Engineer: The target is the ribosomal processing cysteine protease Prp from Bacillales.

Target sequence: MVTVTVKRNERNGIEEITISGHAHAGKHGSDIVCAAVSAVSLGTINSADLLLGSNPNVQFAEREGGYIHWKVGDCPDPLISEKQQLLAESLVISLFMIAETNGKYVSIQDPKWQGGV

Starting minibinder: NNGMTIPEKRERRRALLLAQADALIDVLRALGERTQEEQSTTPRGKRIIAESASLRAQLRARSASLDVTDPESIRELVEVMAVSLAVVIKNL

Co-folded model of the target and the binder:
């Protein structure tokens, strides 16, 4: 089971995204979904770095996998901050799409989620 | 300087890029193994097995040659990662 937790502020901006719960030693179905979640999440964080030069505040398990914690940065430049929010929201949407068809392997905890409505 | 030196930022960029490449290598391995078990005799299954093996080799080669001070080196890895992600999502 991969658990995704999204923490939002009072303005509904994303503050943190945490992805945890599975190492790459698991069963076949769980392995492919866990690795896909990691690839999409790291891809978005890499995009934030490469496109914005934002130096993402991220912690991840380099050898074992199964843990990513991204503190979505608060940049003084409001245009960069808006783009960071767009990338973070795009990641959450991508993870909901994966969870929609793989729900026994992915749990998304975003209690303030307003996308799709 | 926002609390990290330029070499420290380069090391983190390298680590993040390689972590994504490693995740894609791993998911492509798992996809190939599942397809071998479930669809190895169909034309589509054979294509998925071959594509996943080819993309893993390309990811390993670009990871091994990655130079984060060279934008072309980064672009070459990112391009293979984008194709790999598309194959993964299509077959997830």
């Amino acid at each position: 089971m991969v658990t995704v937790t999204v923490k939002r502020n009072e303005r509904n901006g994303i503050e943190e995204i945490t992805i945890s719960g599975h190492a790459h030693a698991g069963k076949h179905g769980s392995d492919i979904v866990c690795a896909a979640v990691s690839a999409v999440s790291l891809g978005t964080i890499n995009s934030a770095d490469l496109l914005l030069g934002s130096n993402p505040n991220v912690q991840f398990a380099e050898r074992e996998g199964g843990y990513i914690h991204w503190k979505v940065g608060d940049c003084p430049d409001p245009l960069i901050s808006e783009k960071q929010q767009l990338l973070a929201e795009s990641l959450v949407i991508s993870l909901f799409m994966i969870a929609e068809t793989n729900g026994k392997y992915v749990s998304i905890q975003d209690p303030k989620w307003q996308g799709g409505v | 300087n926002n609390g990290m030196t330029i070499p420290e930022k380069r090391e983190r960029r390298r680590a993040l890029l390689l972590a994504q490449a490693d995740a894609l290598i791993d998911v492509l391995r798992a996809l190939g193994e599942r397809t071998q078990e479930e669809q190895s005799t169909t034309p589509r299954g054979k294509r998925i097995i071959a594509e996943s093996a080819s993309l893993r080799a390309q990811l390993r080669a670009r990871s091994a040659s990655l130079d984060v001070t060279d934008p072309e080196s980064i672009r070459e890895l990112v391009e293979v990662m984008a194709v790999s992600l598309a194959v993964v999502i299509k077959n997830l």

Every structure discussed, and every gain, loss or lack of change, is computed rather than measured.

What does the binder swap L92Y do at the end of the chain?

Analyst: It is computed to be strongly unfavorable. L92 rests against the target's A36 and I98, whereas with tyrosine no reliable pose emerges. The ring may be too bulky there. The start remains the reference, our running best.

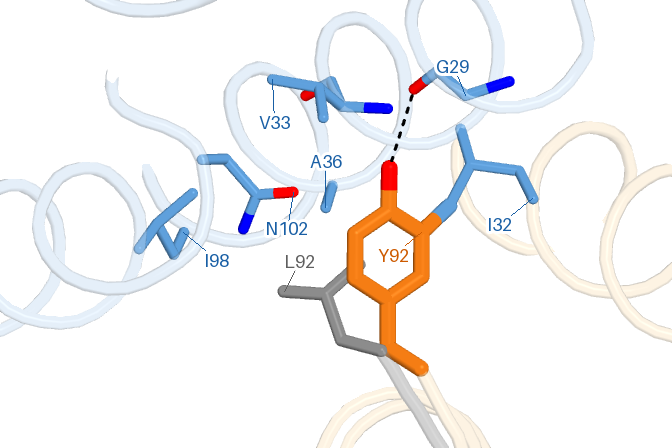
L92Y, with the old side chain gray, the new one orange, and target residues including A36 and I98 blue. Each close-up shows one of several predicted models, with close polar atoms joined by dashes; only those that persist from model to model count as bonds in the text.

Engineer: How about R12Q with A15R, in the binder's first helix?

Analyst: The pair is computed to be favorable and becomes the reference. Position 12 shifts its hydrogen bond along the target's backbone, from V58 to P56. R15 forms a salt bridge with target E62, which alanine hardly reaches. Either swap could be responsible.

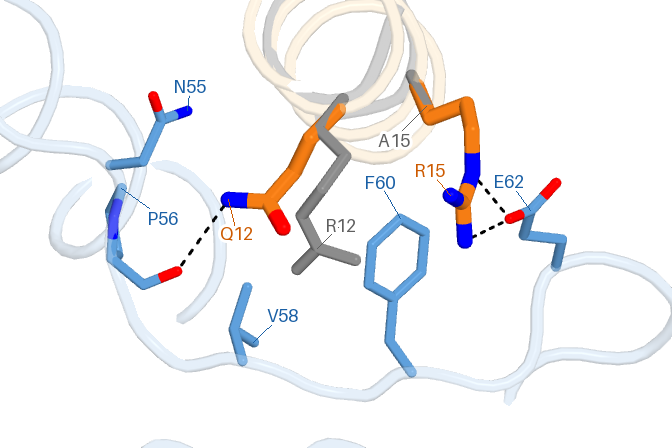
R12Q and A15R near target P56, V58 and E62.

Engineer: And I74V, in the third helix?

Analyst: It is computed to be neutral, so the reference stands. Both side chains meet target L50, suggesting that isoleucine's extra carbon adds little.

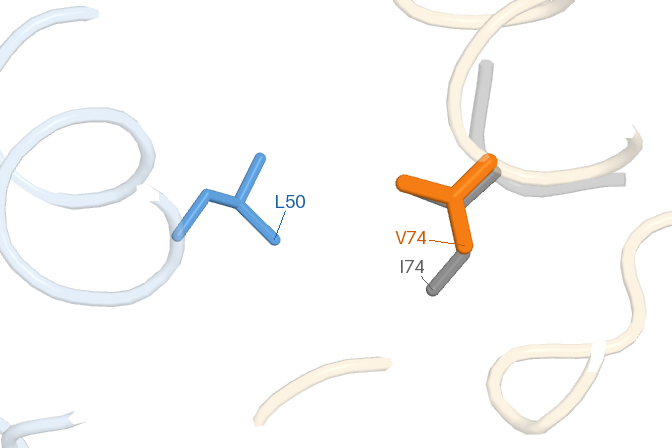
I74V beside target L50.

Engineer: What happens with L16F and I89L?

Analyst: Together they are computed to be unfavorable. F16 still sits against target I45, V58 and F60, and L89 reaches target I98, but binder R15 loses its salt bridge. The larger ring may disturb its neighbor, though the trial cannot separate the swaps.

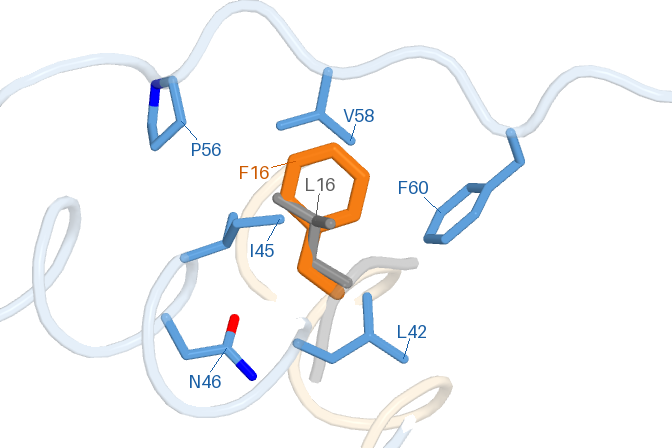
L16F among target I45, V58 and F60.

Engineer: What about N1H plus Q20V?

Analyst: The computed effect is strongly unfavorable. Position 1 only grazes the target either way. In the first helix, valine keeps glutamine's contacts with target L42 and G43 but cannot hydrogen bond to N46. Binder L16 also loses its backbone bond to N46, so missing polar contacts plausibly contribute.

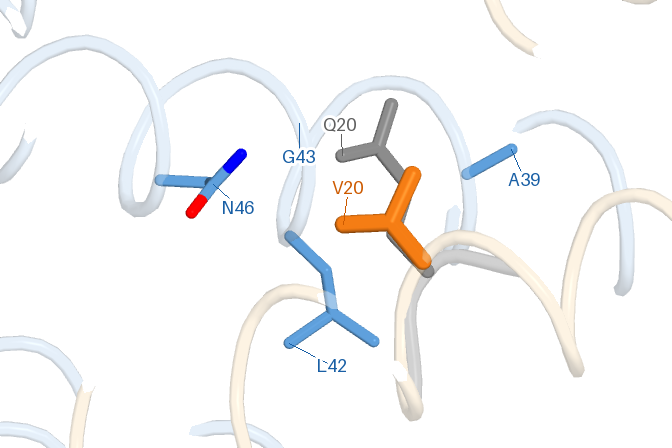
Q20V facing target L42, G43 and N46.

Engineer: How do R15M and I74E fare?

Analyst: They are computed to be highly unfavorable, with no dependable pose. Methionine cannot form a salt bridge with target E62, and glutamate would bring charge to the hydrophobic contact with target L50. Either could hurt.

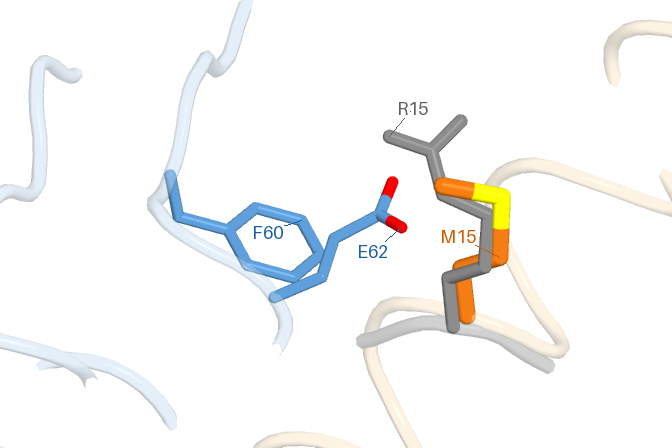
R15M near target F60 and E62.

Engineer: And R13F with D26Y, both in the first helix?

Analyst: This trial is computed to be strongly unfavorable, and the binder's placement becomes uncertain. R13 pairs with target D49 and lies against L50, while D26 only brushes target A35. Losing the charge pair is a plausible cause, but tyrosine's bulk may also matter.

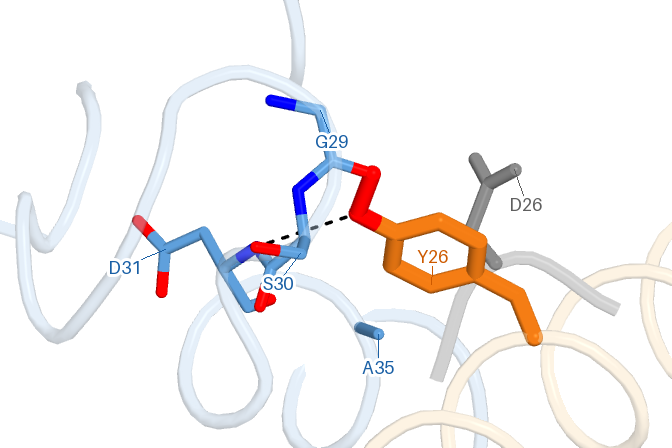
D26Y near target D31 and A35.

Engineer: What do R15F and A23M give?

Analyst: An unfavorable computed result. F15 trades the salt bridge with target E62 for contact with F60. M23 touches target S38 and L42 instead of S38 and A39, while binder L16 and Q20 lose some packing. Methionine may crowd a close approach, although its share is not isolated.

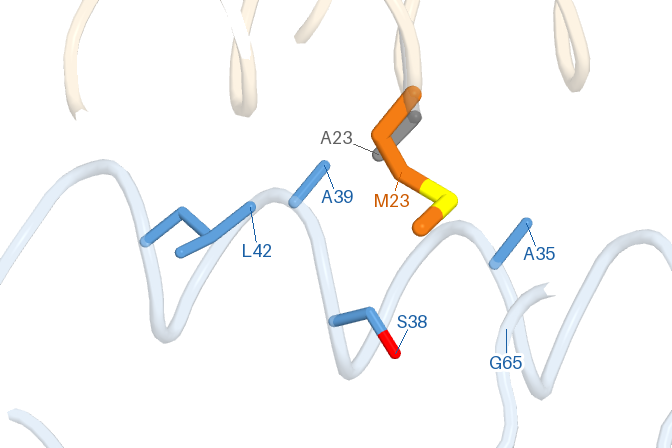
A23M beside target S38, A39 and L42.

Engineer: What about L85E, in the third helix?

Analyst: That swap is computed to be strongly favorable and joins the reference. Leucine and glutamate both barely reach target V40. Binder L92 gains contact with target I98 and R15 loses some packing against target E62, but the contacts do not explain so large a gain.

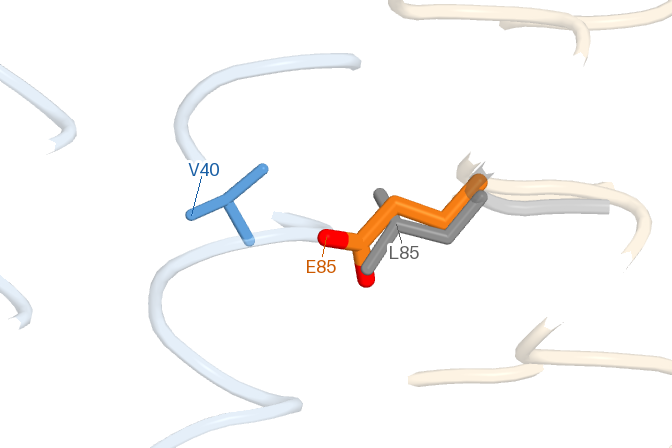
L85E beside target V40.

Engineer: How does K9R with Q20K compare?

Analyst: It is computed to be very unfavorable, leaving no trustworthy pose. In the reference, K9 contacts target N55 and Q20 hydrogen bonds to target N46. K9R preserves charge, whereas Q20K puts a new charge in a packed site, making it the likelier cause.

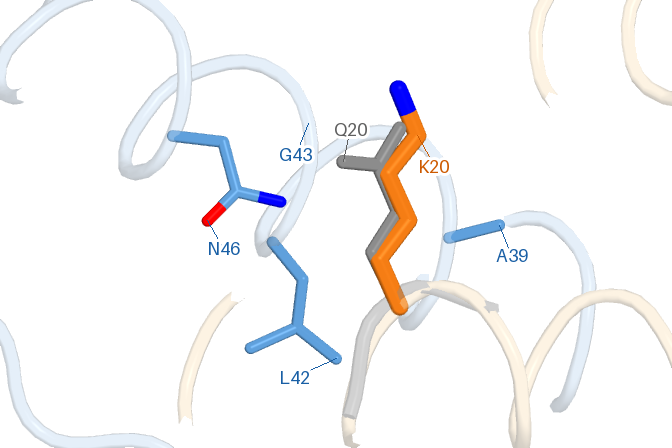
Q20K facing target L42, G43 and N46.

Engineer: And L92K alone?

Analyst: Lysine is computed to be unfavorable. Leucine covers target I32, A36 and I98, while lysine merely skims A36, and binder V27 loses contact with I32. A charged side chain seems poorly suited to this nonpolar patch.

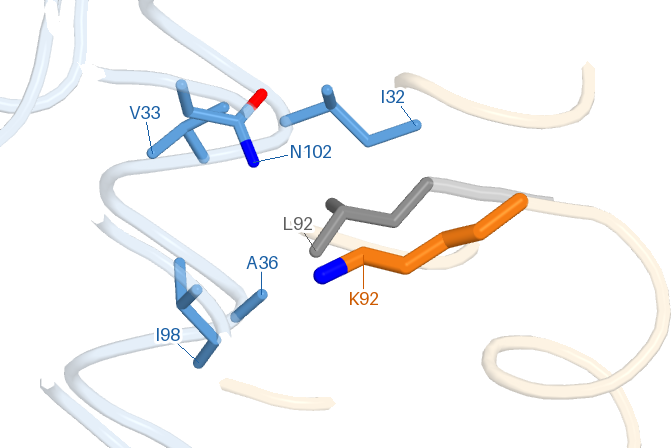
L92K near target I32, A36 and I98.

Engineer: What does Q12E do?

Analyst: Its computed effect is neutral, and the reference keeps Q12. Glutamate loses the hydrogen bond to the backbone of target P56 and hardly meets N55 or V58, so that bond appears dispensable.

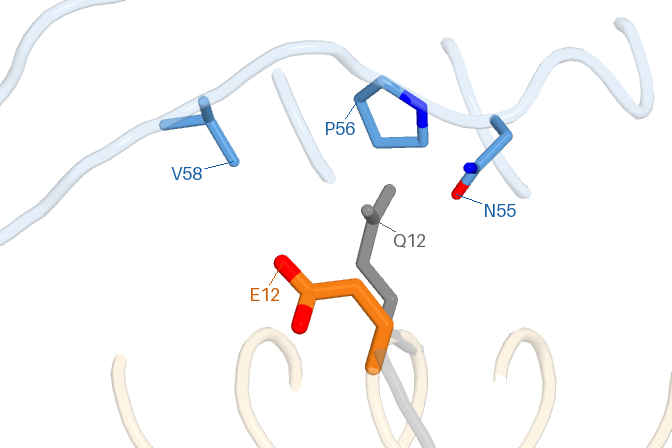
Q12E near target N55, P56 and V58.

Engineer: How about Q20F with L31I?

Analyst: The combination is computed to be strongly unfavorable. Phenylalanine lies against target A39, L42, G43 and N46 but offers no hydrogen bond, and binder L17, L24 and V27 all lose contacts. Position 31 stays at the fringe of target I32. The ring may be displacing the first helix.

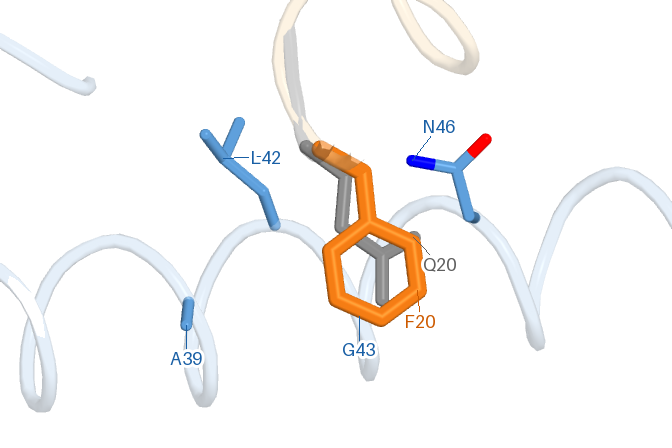
Q20F among target A39, L42, G43 and N46.

Engineer: And L92A?

Analyst: Alanine is computed to be unfavorable. It gives up target A36 and I98 and scarcely reaches I32. Being nonpolar is apparently insufficient here without leucine's length.

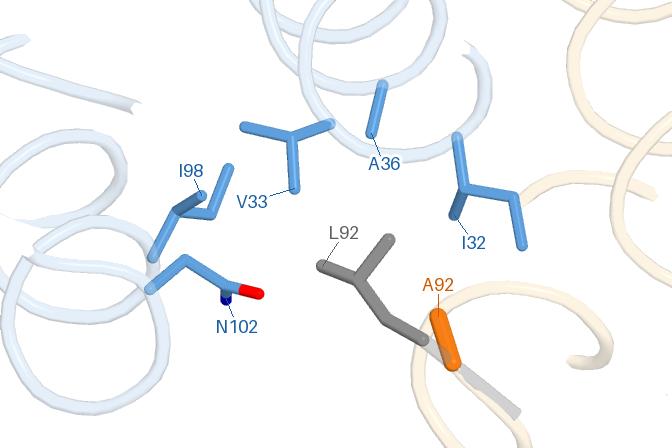
L92A near target I32, A36 and I98.

Engineer: What comes of V27Y with L31I?

Analyst: They are computed to be neutral and are not carried forward. Tyrosine keeps valine's contacts with target I32, A35 and A36, and I31 settles against I32. This stretch of the first helix seems to have room for a ring.

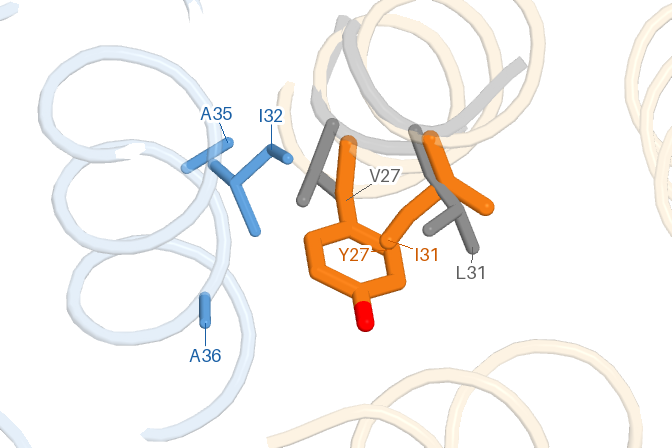
V27Y and L31I beside target I32, A35 and A36.

Engineer: And Q20L with L31I?

Analyst: That pairing is computed to be strongly unfavorable. Leucine touches target A39, L42, G43 and N46 without the hydrogen bond. I31 meets target I32, but binder L17, I74 and L92 lose contacts. Since L31I is tolerated alongside V27Y, suspicion falls on losing glutamine.

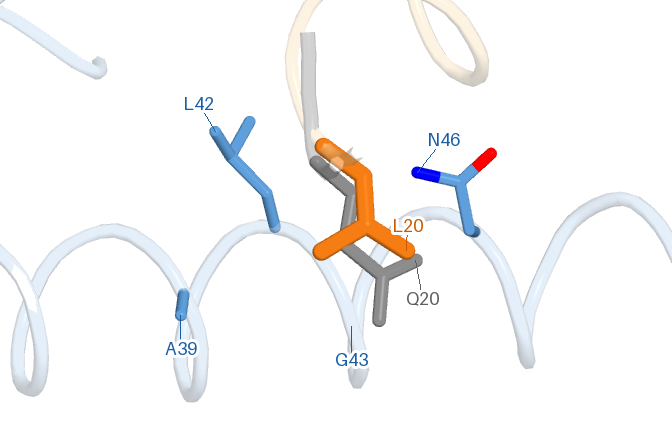
Q20L among target A39, L42, G43 and N46.

Engineer: What about V27A with I89L?

Analyst: These swaps are computed to be favorable, giving a new reference. A27 retains only target A35, while binder L31 now meets target I32, and L89 lies against target V40 and I98. Better packing from the third helix may help, but I89L also appears in the unfavorable pair with L16F, and neither swap is tested alone.

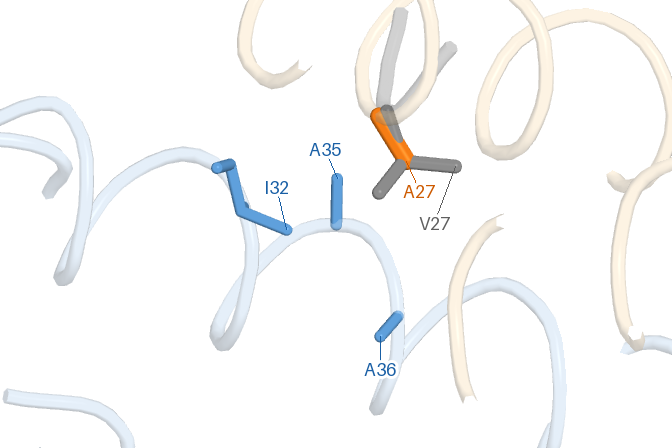
V27A beside target I32, A35 and A36.

Engineer: How does N1S fare?

Analyst: It is computed to be neutral, leaving the reference unchanged. Neither residue at this loose end makes a lasting contact with the target.

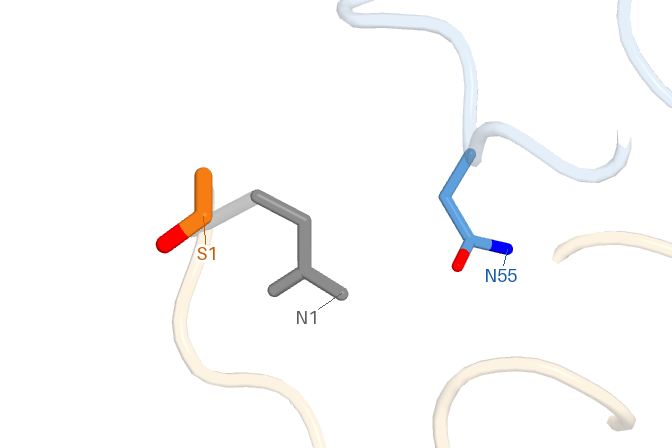
N1S shown with target N55.

Engineer: Which design ranks highest overall?

Analyst: The one carrying R12Q, A15R, V27A, L85E and I89L, which is computed to be far more favorable than the start.

Its sequence: NNGMTIPEKREQRRRLLLAQADALIDALRALGERTQEEQSTTPRGKRIIAESASLRAQLRARSASLDVTDPESIRELVEVMAVSEAVVLKNL

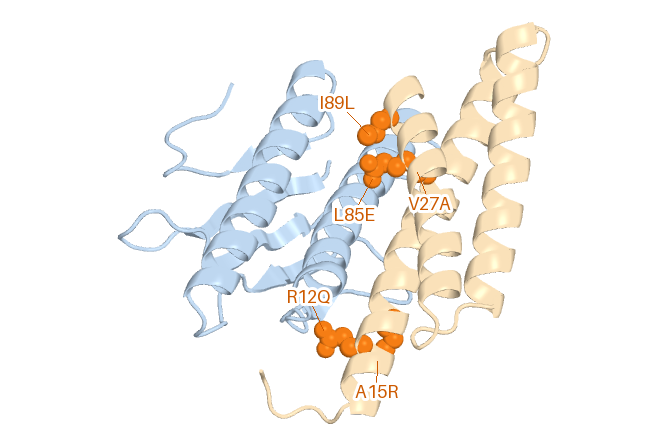
The whole final complex, with the target pale blue, the binder pale orange, and side chains that differ from the start as orange spheres.

Engineer: What does this target want from a binder?

Analyst: The predictions favor a first helix that combines close packing with specific polar partners. Glutamine at 20 appears central, lying against target L42 and G43 while hydrogen bonding to N46. Every design replacing it ranks far lower, although each carries a second swap. Arginines at 13 and 15 pair with target D49 and E62, leucine at 16 covers target I45, V58 and F60, and a small alanine at 23 fits against target S38 and A39.

Toward the other end of the binder, the predictions favor hydrophobic side chains: isoleucine or valine at 74 for target L50, and leucine at 92 for the patch around target I32 and I98. Leucine at 89 is favored together with alanine at 27. Glutamate at 85 is strongly preferred over leucine, for reasons that remain unclear.

Binder positions 1, 12 and 27 tolerate some variety. The changes to avoid are tyrosine, lysine or alanine at 92 and, on the weaker evidence of paired swaps, losing the amide at 20, removing the salt bridges, adding bulk at 16 or 23, or placing charge at 74.